The binding site on this archaeal DUF835 domain-containing protein poses a mixed chemical problem: exposed tryptophan, methionine and proline side chains lie close to charged residues. A binder has to cover nonpolar surface while accommodating the polar groups around it. The starting design is a 67-residue minibinder that meets the site with two helices. All structures and binding effects described here come from prediction, not from measurement.

Target sequence: MKLTQGKFYLFEERVPLRTHQVLRKELDKGRKTLYISKNPPRLLRTQLDFDETRLSTMWLSARPSPECIPPMNLNIFEKNIMDFLEENHDGIVVLNGLDVLEMWNGFRPVLDVLARTQERVNSNGSNLLISLDPHNHYPEKLVKLEDISDEVISSYA

Starting binder: DRRRRREAERLLRRERARMRAKYQRYIRRRARIRDEEEREELDDKFEIMEQAMQDLLRYIRHRLFRQ

Predicted starting complex, target first:
């Protein structure tokens, strides 16, 4: 699968296998990535095996560390994304943890941040990749997420 | 059942507000602590609480929206 720059891709999958396959190809091209994960980043770095100057990983955790984003603070979440996109016009933002953000903040505030991110990605030629398991999301809300995405890639259908 | 869903949504919103307030108190308390070991103890205690809060939110959400 080939990414088109300027697009928000929603990957519907149980684990982020397909997202990582696509990301590996883009990292090999030299694109820089901000990867925000609900999981501790140690395993991610092992799985992707690449130059840390290309991949910045952040963990959704309230622990006050430079590599952590508190999941209940969407302002910090959005600021990290927007700062990264401003500095990296062809960059890639990856999110694996939308369900964690929704649990802490409710659906609508998270959807609003994602819609603003999609607009920035479209305008500056970068990418947003979200990996989620559709079974962890209420169907009515999943439809709204799909509506703001540019492409939906489903492993279930 | 719309009444049960509304009641669960109100509970979820209330619990989020309580949890966010706990986070804000933690940040303020942490900012006043100068001893690094005392900070680390507070961080470890809040990390346990963060996991418990996340589990409770997941439980409420799972019961509310699986049906």
């Amino acid at each position: 699968m080939k990414l088109t720059q300027g697009k928000f891709y929603l990957f519907e999958e149980r684990v982020p296998l397909r997202t990582h396959q696509v990301l590996r190809k883009e990292l090999d091209k030299g694109r820089k990535t901000l990867y925000i994960s609900k999981n501790p980043p140690r395993l991610l770095r092992t799985q992707l095996d690449f130059d840390e100057t290309r991949l910045s990983t952040m963990w959704l955790s309230a622990r006050p560390s430079p590599e952590c984003i508190p999941p209940m603070n969407l302002n910090i979440f959005e600021k990290n994304i927007m700062d990264f996109l401003e500095e990296n016009h062809d960059g890639i933002v990856v999110l694996n943890g939308l369900d964690v953000l929704e649990m802490w903040n409710g659906f609508r505030p998270v959807l609003d941040v994602l819609a603003r991110t999609q607009e920035r990605v479209n305008s500056n030629g970068s990418n947003l990749l979200i990996s989620l398991d559709p079974h962890n999301h209420y169907p009515e809300k999943l439809v709204k997420l799909e509506d703001i995405s540019d492409e939906v890639i489903s492993s279930y259908a | 059942d719309r009444r049960r869903r509304r009641e669960a949504e109100r509970l979820l919103r209330r619990e989020r507000a309580r949890m966010r307030a706990k986070y804000q108190r933690y940040i303020r308390r942490r900012a006043r602590i100068r001893d690094e070991e005392e900070r680390e103890e507070l961080d470890d205690k809040f990390e346990i609480m963060e996991q418990a809060m996340q589990d409770l939110l997941r439980y409420i959400r799972h019961r509310l929206f699986r049906q």

Each round applies one or two swaps to the current lead, initially the starting design, and is judged against it.

## Round 1: E50G and F65Y

Together, E50G and F65Y are expected to hurt binding. In the lead, binder Glu50 rests against target Ser61 and Ala62 and hydrogen-bonds to the Ala62 backbone, while binder Phe65 touches target Tyr138. The variant has no reliable bound model. Glycine removes the bonding side chain and tends to loosen a helix, but the hydroxyl added at position 65 may also contribute.

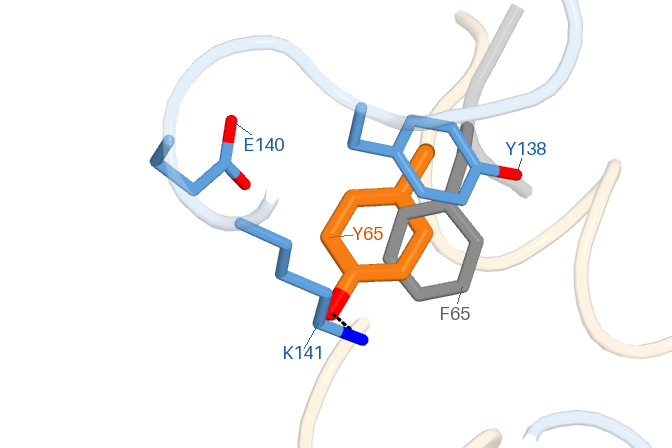
F65Y beside target Tyr138, Glu140 and Lys141, with the old side chain gray, the new one orange and target residues blue. The close-ups each come from a single predicted structure, whose polar contacts are dashed; the text follows the consensus of the predictions, so the two can differ.

## Round 2: Y23F

The Y23F variant is expected to be a weaker binder. Binder Tyr23 lies against target Ala62, Pro70 and Met72, and with phenylalanine the binder's placement becomes uncertain. Only the hydroxyl is removed, which suggests that it matters, although the contacts reveal no hydrogen bond to explain why.

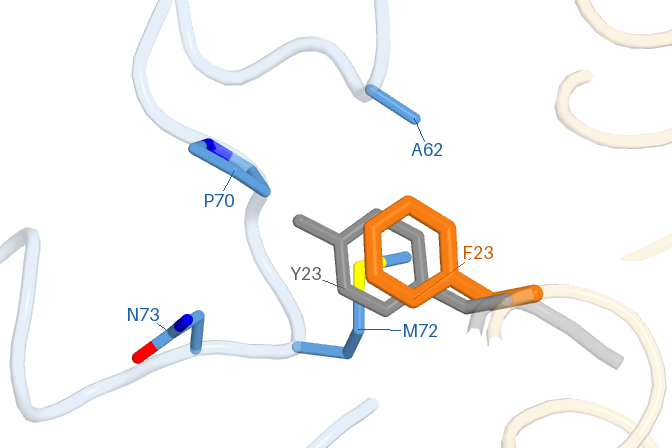
Y23F with target Ala62, Pro70, Met72 and Asn73.

## Round 3: F46L

F46L is predicted to destabilize the complex. The ring of binder Phe46 covers target Ala62, and the leucine variant does not dock convincingly. Leucine is also nonpolar, but its smaller, branched side chain may cover the alanine less well than a flat ring does.

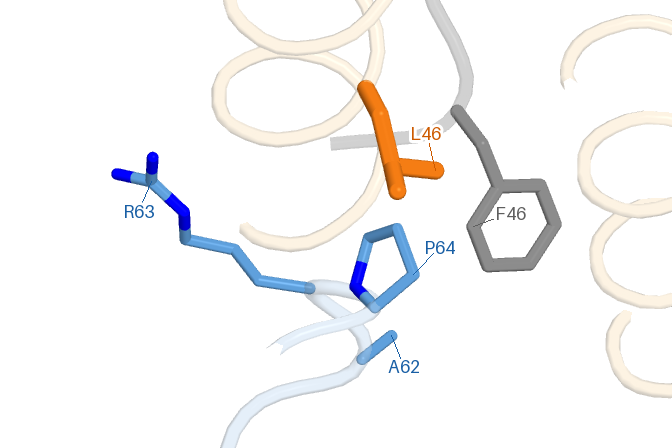
F46L with target Ala62, Arg63 and Pro64.

## Round 4: M19Y and Q54I

Combining M19Y with Q54I is expected to hurt greatly. Binder Met19 and Gln54 both touch target Trp104, and Gln54 also hydrogen-bonds to it. No dependable arrangement emerges after the swaps. A bulky ring and a β-branched side chain replace two flexible residues, so either could fit poorly around the tryptophan.

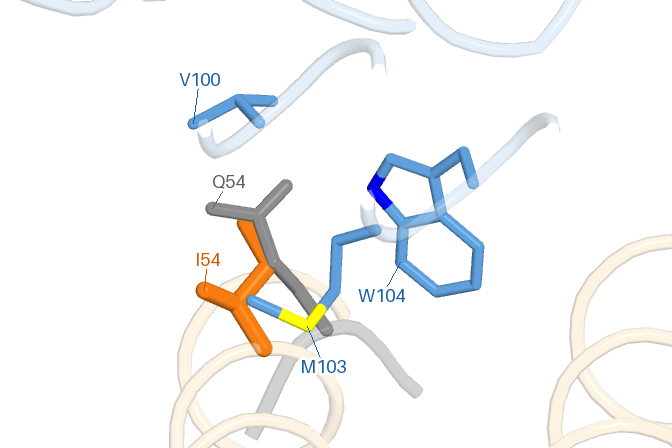
Q54I with target Val100, Met103 and Trp104.

## Round 5: R30H and R58Q

With R30H and R58Q, the design is expected to be a much weaker binder. Binder Arg30 leans on target Pro64, and binder Arg58 on target Met103. The swaps shorten both side chains and remove two positive charges, and the variant's position on the target is unresolved. This round cannot apportion the loss between them.

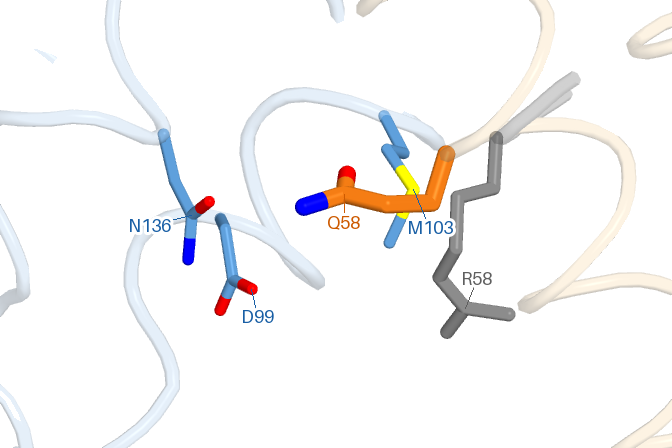
R58Q with target Asp99, Met103 and Asn136.

## Round 6: M53K

M53K is expected to hurt. Binder Met53 sits against target Trp104, whereas Lys53 makes no persistent contact with the target. The lysine's charged tip probably prefers water, leaving the tryptophan with less nonpolar cover.

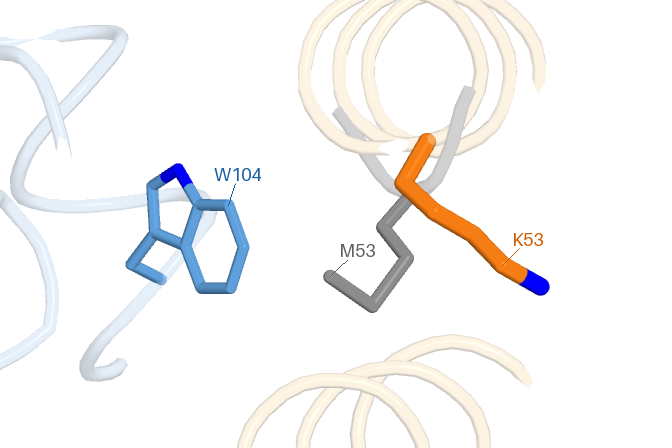
M53K with target Trp104.

## Round 7: M53V

M53V is predicted to destabilize the complex. Valine keeps binder position 53 nonpolar, yet no clear binding geometry is found. It is shorter than methionine and less suited to a helix. Taken with the lysine result, this suggests that covering target Trp104 from here requires both reach and an uncharged side chain.

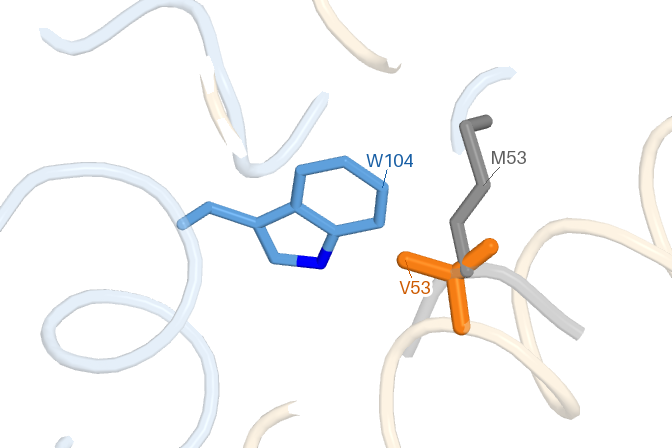
M53V with target Trp104.

## Round 8: E15V

E15V is expected to help, and the variant becomes the current lead. Neither glutamate nor valine at binder position 15 makes lasting contact with the target. Elsewhere, binder Gln54 gains a contact with target Val100. The effect may be indirect, through a shift in the binder's helices, but the contacts do not establish a cause.

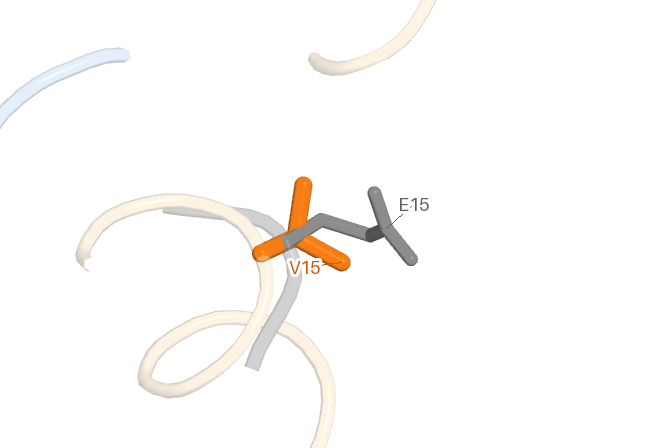
E15V, with no target residue near enough to be drawn.

## Round 9: R58Y

The R58Y variant is expected to be a weaker binder than the lead. Binder Tyr58 still touches target Met103, as arginine did. However, the salt bridge from binder Asp44 to target Arg63 disappears, as does the contact between binder Gln54 and target Val100. The rigid ring may preserve its local contact at the cost of shifting the second helix.

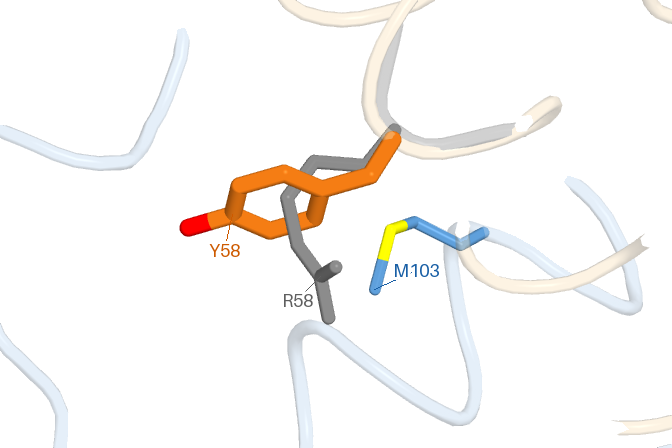
R58Y with target Met103.

## Round 10: R30G and E47L

R30G paired with E47L is predicted to destabilize the complex severely. Glycine removes the side chain resting on target Pro64, and leucine cannot form the salt bridge that binder Glu47 makes with target Arg63. The variant lacks a credible docked structure. Both swaps withdraw support from the same target loop, and either could account for the loss.

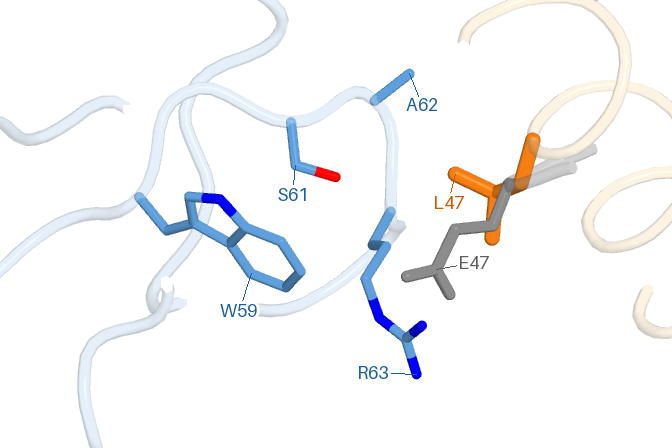
E47L with target Trp59, Ser61, Ala62 and Arg63.

## Round 11: M19V and E47D

The pairing of M19V and E47D is expected to hurt substantially. Binder Met19 contacts target Trp104 and binder Glu47 pairs with target Arg63, but the variant cannot be placed with confidence. Each swap keeps the chemical class while shortening the side chain. Lost reach is therefore a plausible cause, at either position or both.

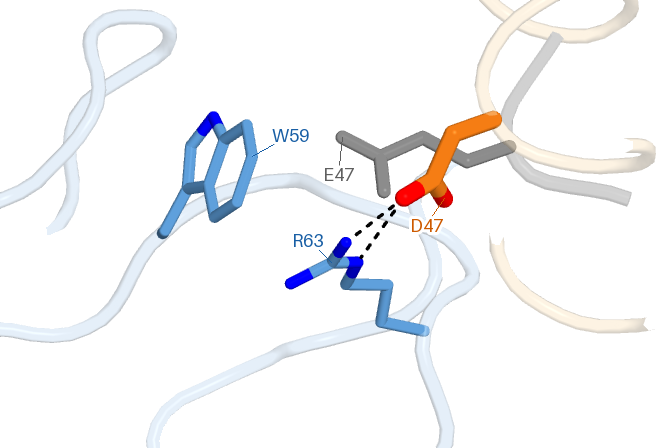
E47D with target Trp59 and Arg63.

## Round 12: R16K and R66K

A design carrying R16K and R66K is expected to be a far weaker binder. Binder Arg16 hydrogen-bonds to the backbone of target Glu102 and Met103 and lies against Trp104 and Asn105, while binder Arg66 only grazes target His135 and His137. How the variant would bind is unclear. Lysine keeps the charge but lacks arginine's flat array of hydrogen-bond donors, making position 16 the likelier cause, though it is not tested alone.

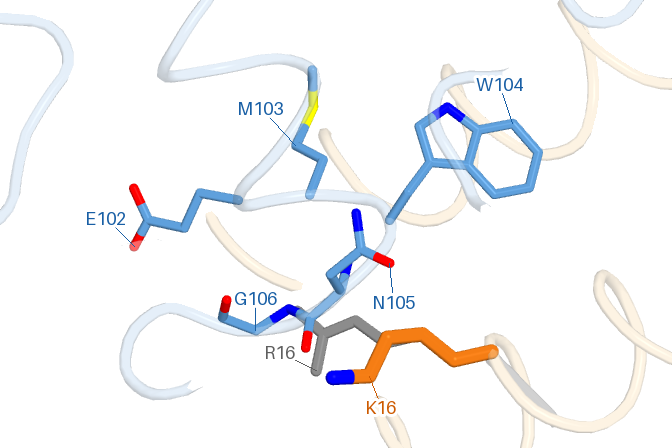
R16K, with the variant laid onto the earlier design's pose, beside target Glu102, Met103, Trp104, Asn105 and Gly106.

## Round 13: R16L and R20W

R16L and R20W together are predicted to destabilize the complex markedly. In the lead, binder Arg16 and Arg20 bond to the target backbone from Glu102 through Trp104, near the end of a helix. The variant yields no trustworthy complex. Leucine offers no side-chain donor and tryptophan only one on a bulky ring, so these backbone groups probably lose their partners.

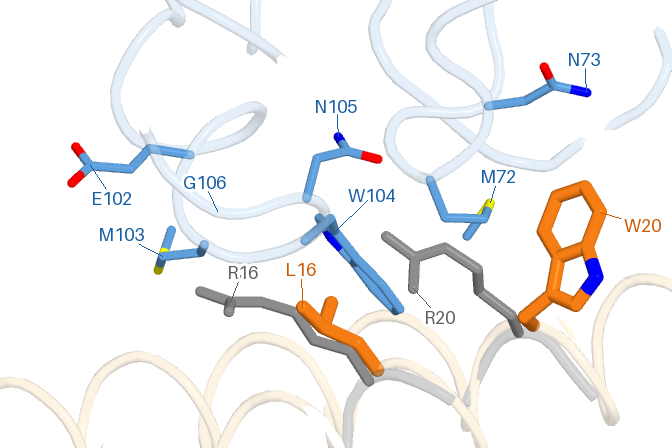
R16L and R20W, with the variant laid onto the earlier design's pose, beside target Met72, Asn73 and Glu102 through Gly106.

## Round 14: R20K and Y26E

Introducing R20K and Y26E is expected to hurt. Binder Lys20 retains the hydrogen bond to the target Trp104 backbone and adds a contact with Met72, but binder Glu26 loses the contact that tyrosine made with target Pro64.

Binder Glu50 gains a hydrogen bond to target Ser61. Against that, binder Phe46 leaves target Ala62, and binder Gln54 loses both its Val100 contact and its bond to Trp104. Removing the ring from the proline may unsettle the interface, although the two swaps are not separated.

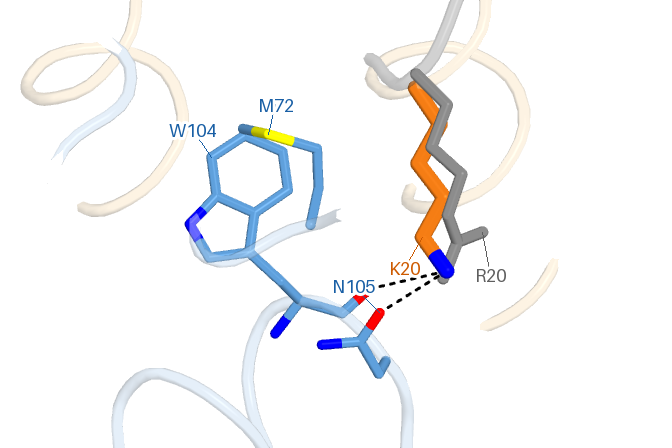
R20K with target Met72, Trp104 and Asn105.

## Round 15: R30H and E47Q

R30H combined with E47Q is predicted to stabilize the complex, and both swaps enter the current lead. Binder His30 keeps the contact with target Pro64, and binder Gln47 replaces the salt bridge to target Arg63 with a hydrogen bond. Binder Asp43 gains a salt bridge to that arginine, while binder Arg61 loses its bond to the target Asn136 backbone.

Glutamine preserves glutamate's length and polarity, which may matter more here than charge, though neither swap can be credited alone. Histidine's acceptance also casts suspicion on R58Q in round 5, albeit in a different sequence background.

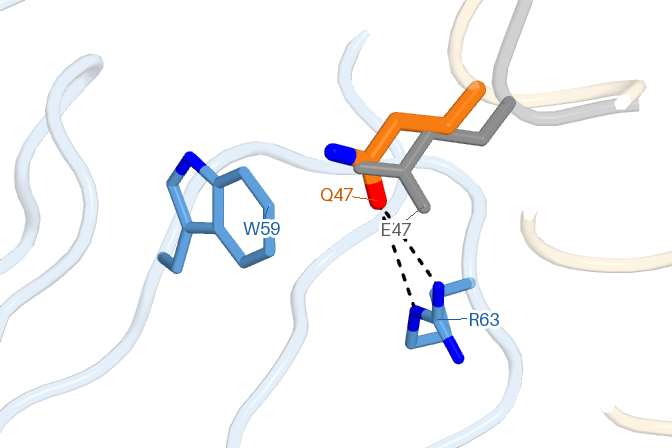
E47Q with target Trp59 and Arg63.

## Round 16: Q54L

The Q54L variant is expected to be a stronger binder and becomes the current lead. Binder Gln54 touched target Val100 and Trp104 and hydrogen-bonded to the latter. Leu54 gives up that bond but contacts Val100, Met103 and Trp104. Binder Arg58 also gains a salt bridge to target Asp99, while binder Arg20 loses its bond to the Trp104 backbone.

Fuller nonpolar packing appears to outweigh the lost hydrogen bonds. The round 4 result with isoleucine may therefore reflect its different branching or the accompanying M19Y.

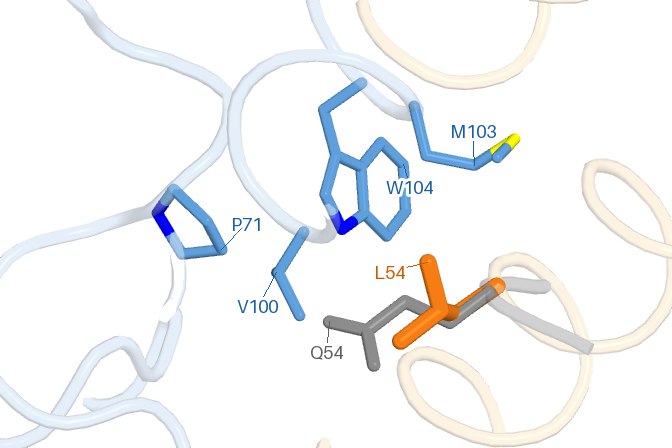
Q54L with target Pro71, Val100, Met103 and Trp104.

## The final design

The best design overall carries E15V, R30H, E47Q and Q54L. It is expected to be a much stronger binder than the starting design, and its interface is modelled with confidence.

Final binder: DRRRRREAERLLRRVRARMRAKYQRYIRRHARIRDEEEREELDDKFQIMEQAMLDLLRYIRHRLFRQ

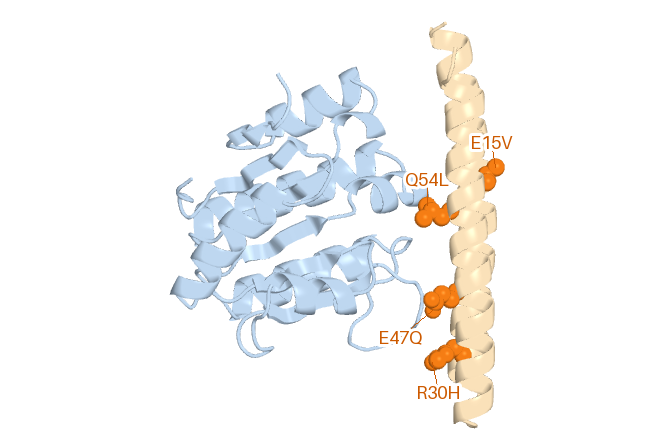
The final complex, with the target pale blue, the binder pale orange and side chains that differ from the start shown as orange spheres.

## What the target wants from a binder

The predictions favor nonpolar cover for target Val100, Met103 and Trp104, supplied by binder Met19, Met53, Leu54 and Leu57. Single swaps support methionine over lysine or valine at position 53, and leucine over glutamine at 54. Beside this patch, the models favor arginine at binder position 16, where it can bond to the target backbone.

On the target loops around Ala62, Pro64 and Met72, they favor rings: binder Tyr23, Tyr26, His30 and Phe46. Polar side chains with enough reach complete this region, with binder Asp44 and Gln47 engaging target Arg63 and binder Glu50 bonding to the Ala62 backbone. At the other patch, binder Arg58 and Arg61 pair with target Asp99 and Glu102, and binder Phe65 rests on target Tyr138. Valine at binder position 15 is favored for reasons the contacts leave open.

The predictions argue against removing the hydroxyl at binder position 23, replacing the ring at 46 with leucine, or placing tyrosine at 58. Paired swaps further caution against shortening side chains at 16, 19 and 47, or putting glycine at 30 or 50. Keeping a residue's chemical class is often not enough in these models, where length and shape also appear to matter.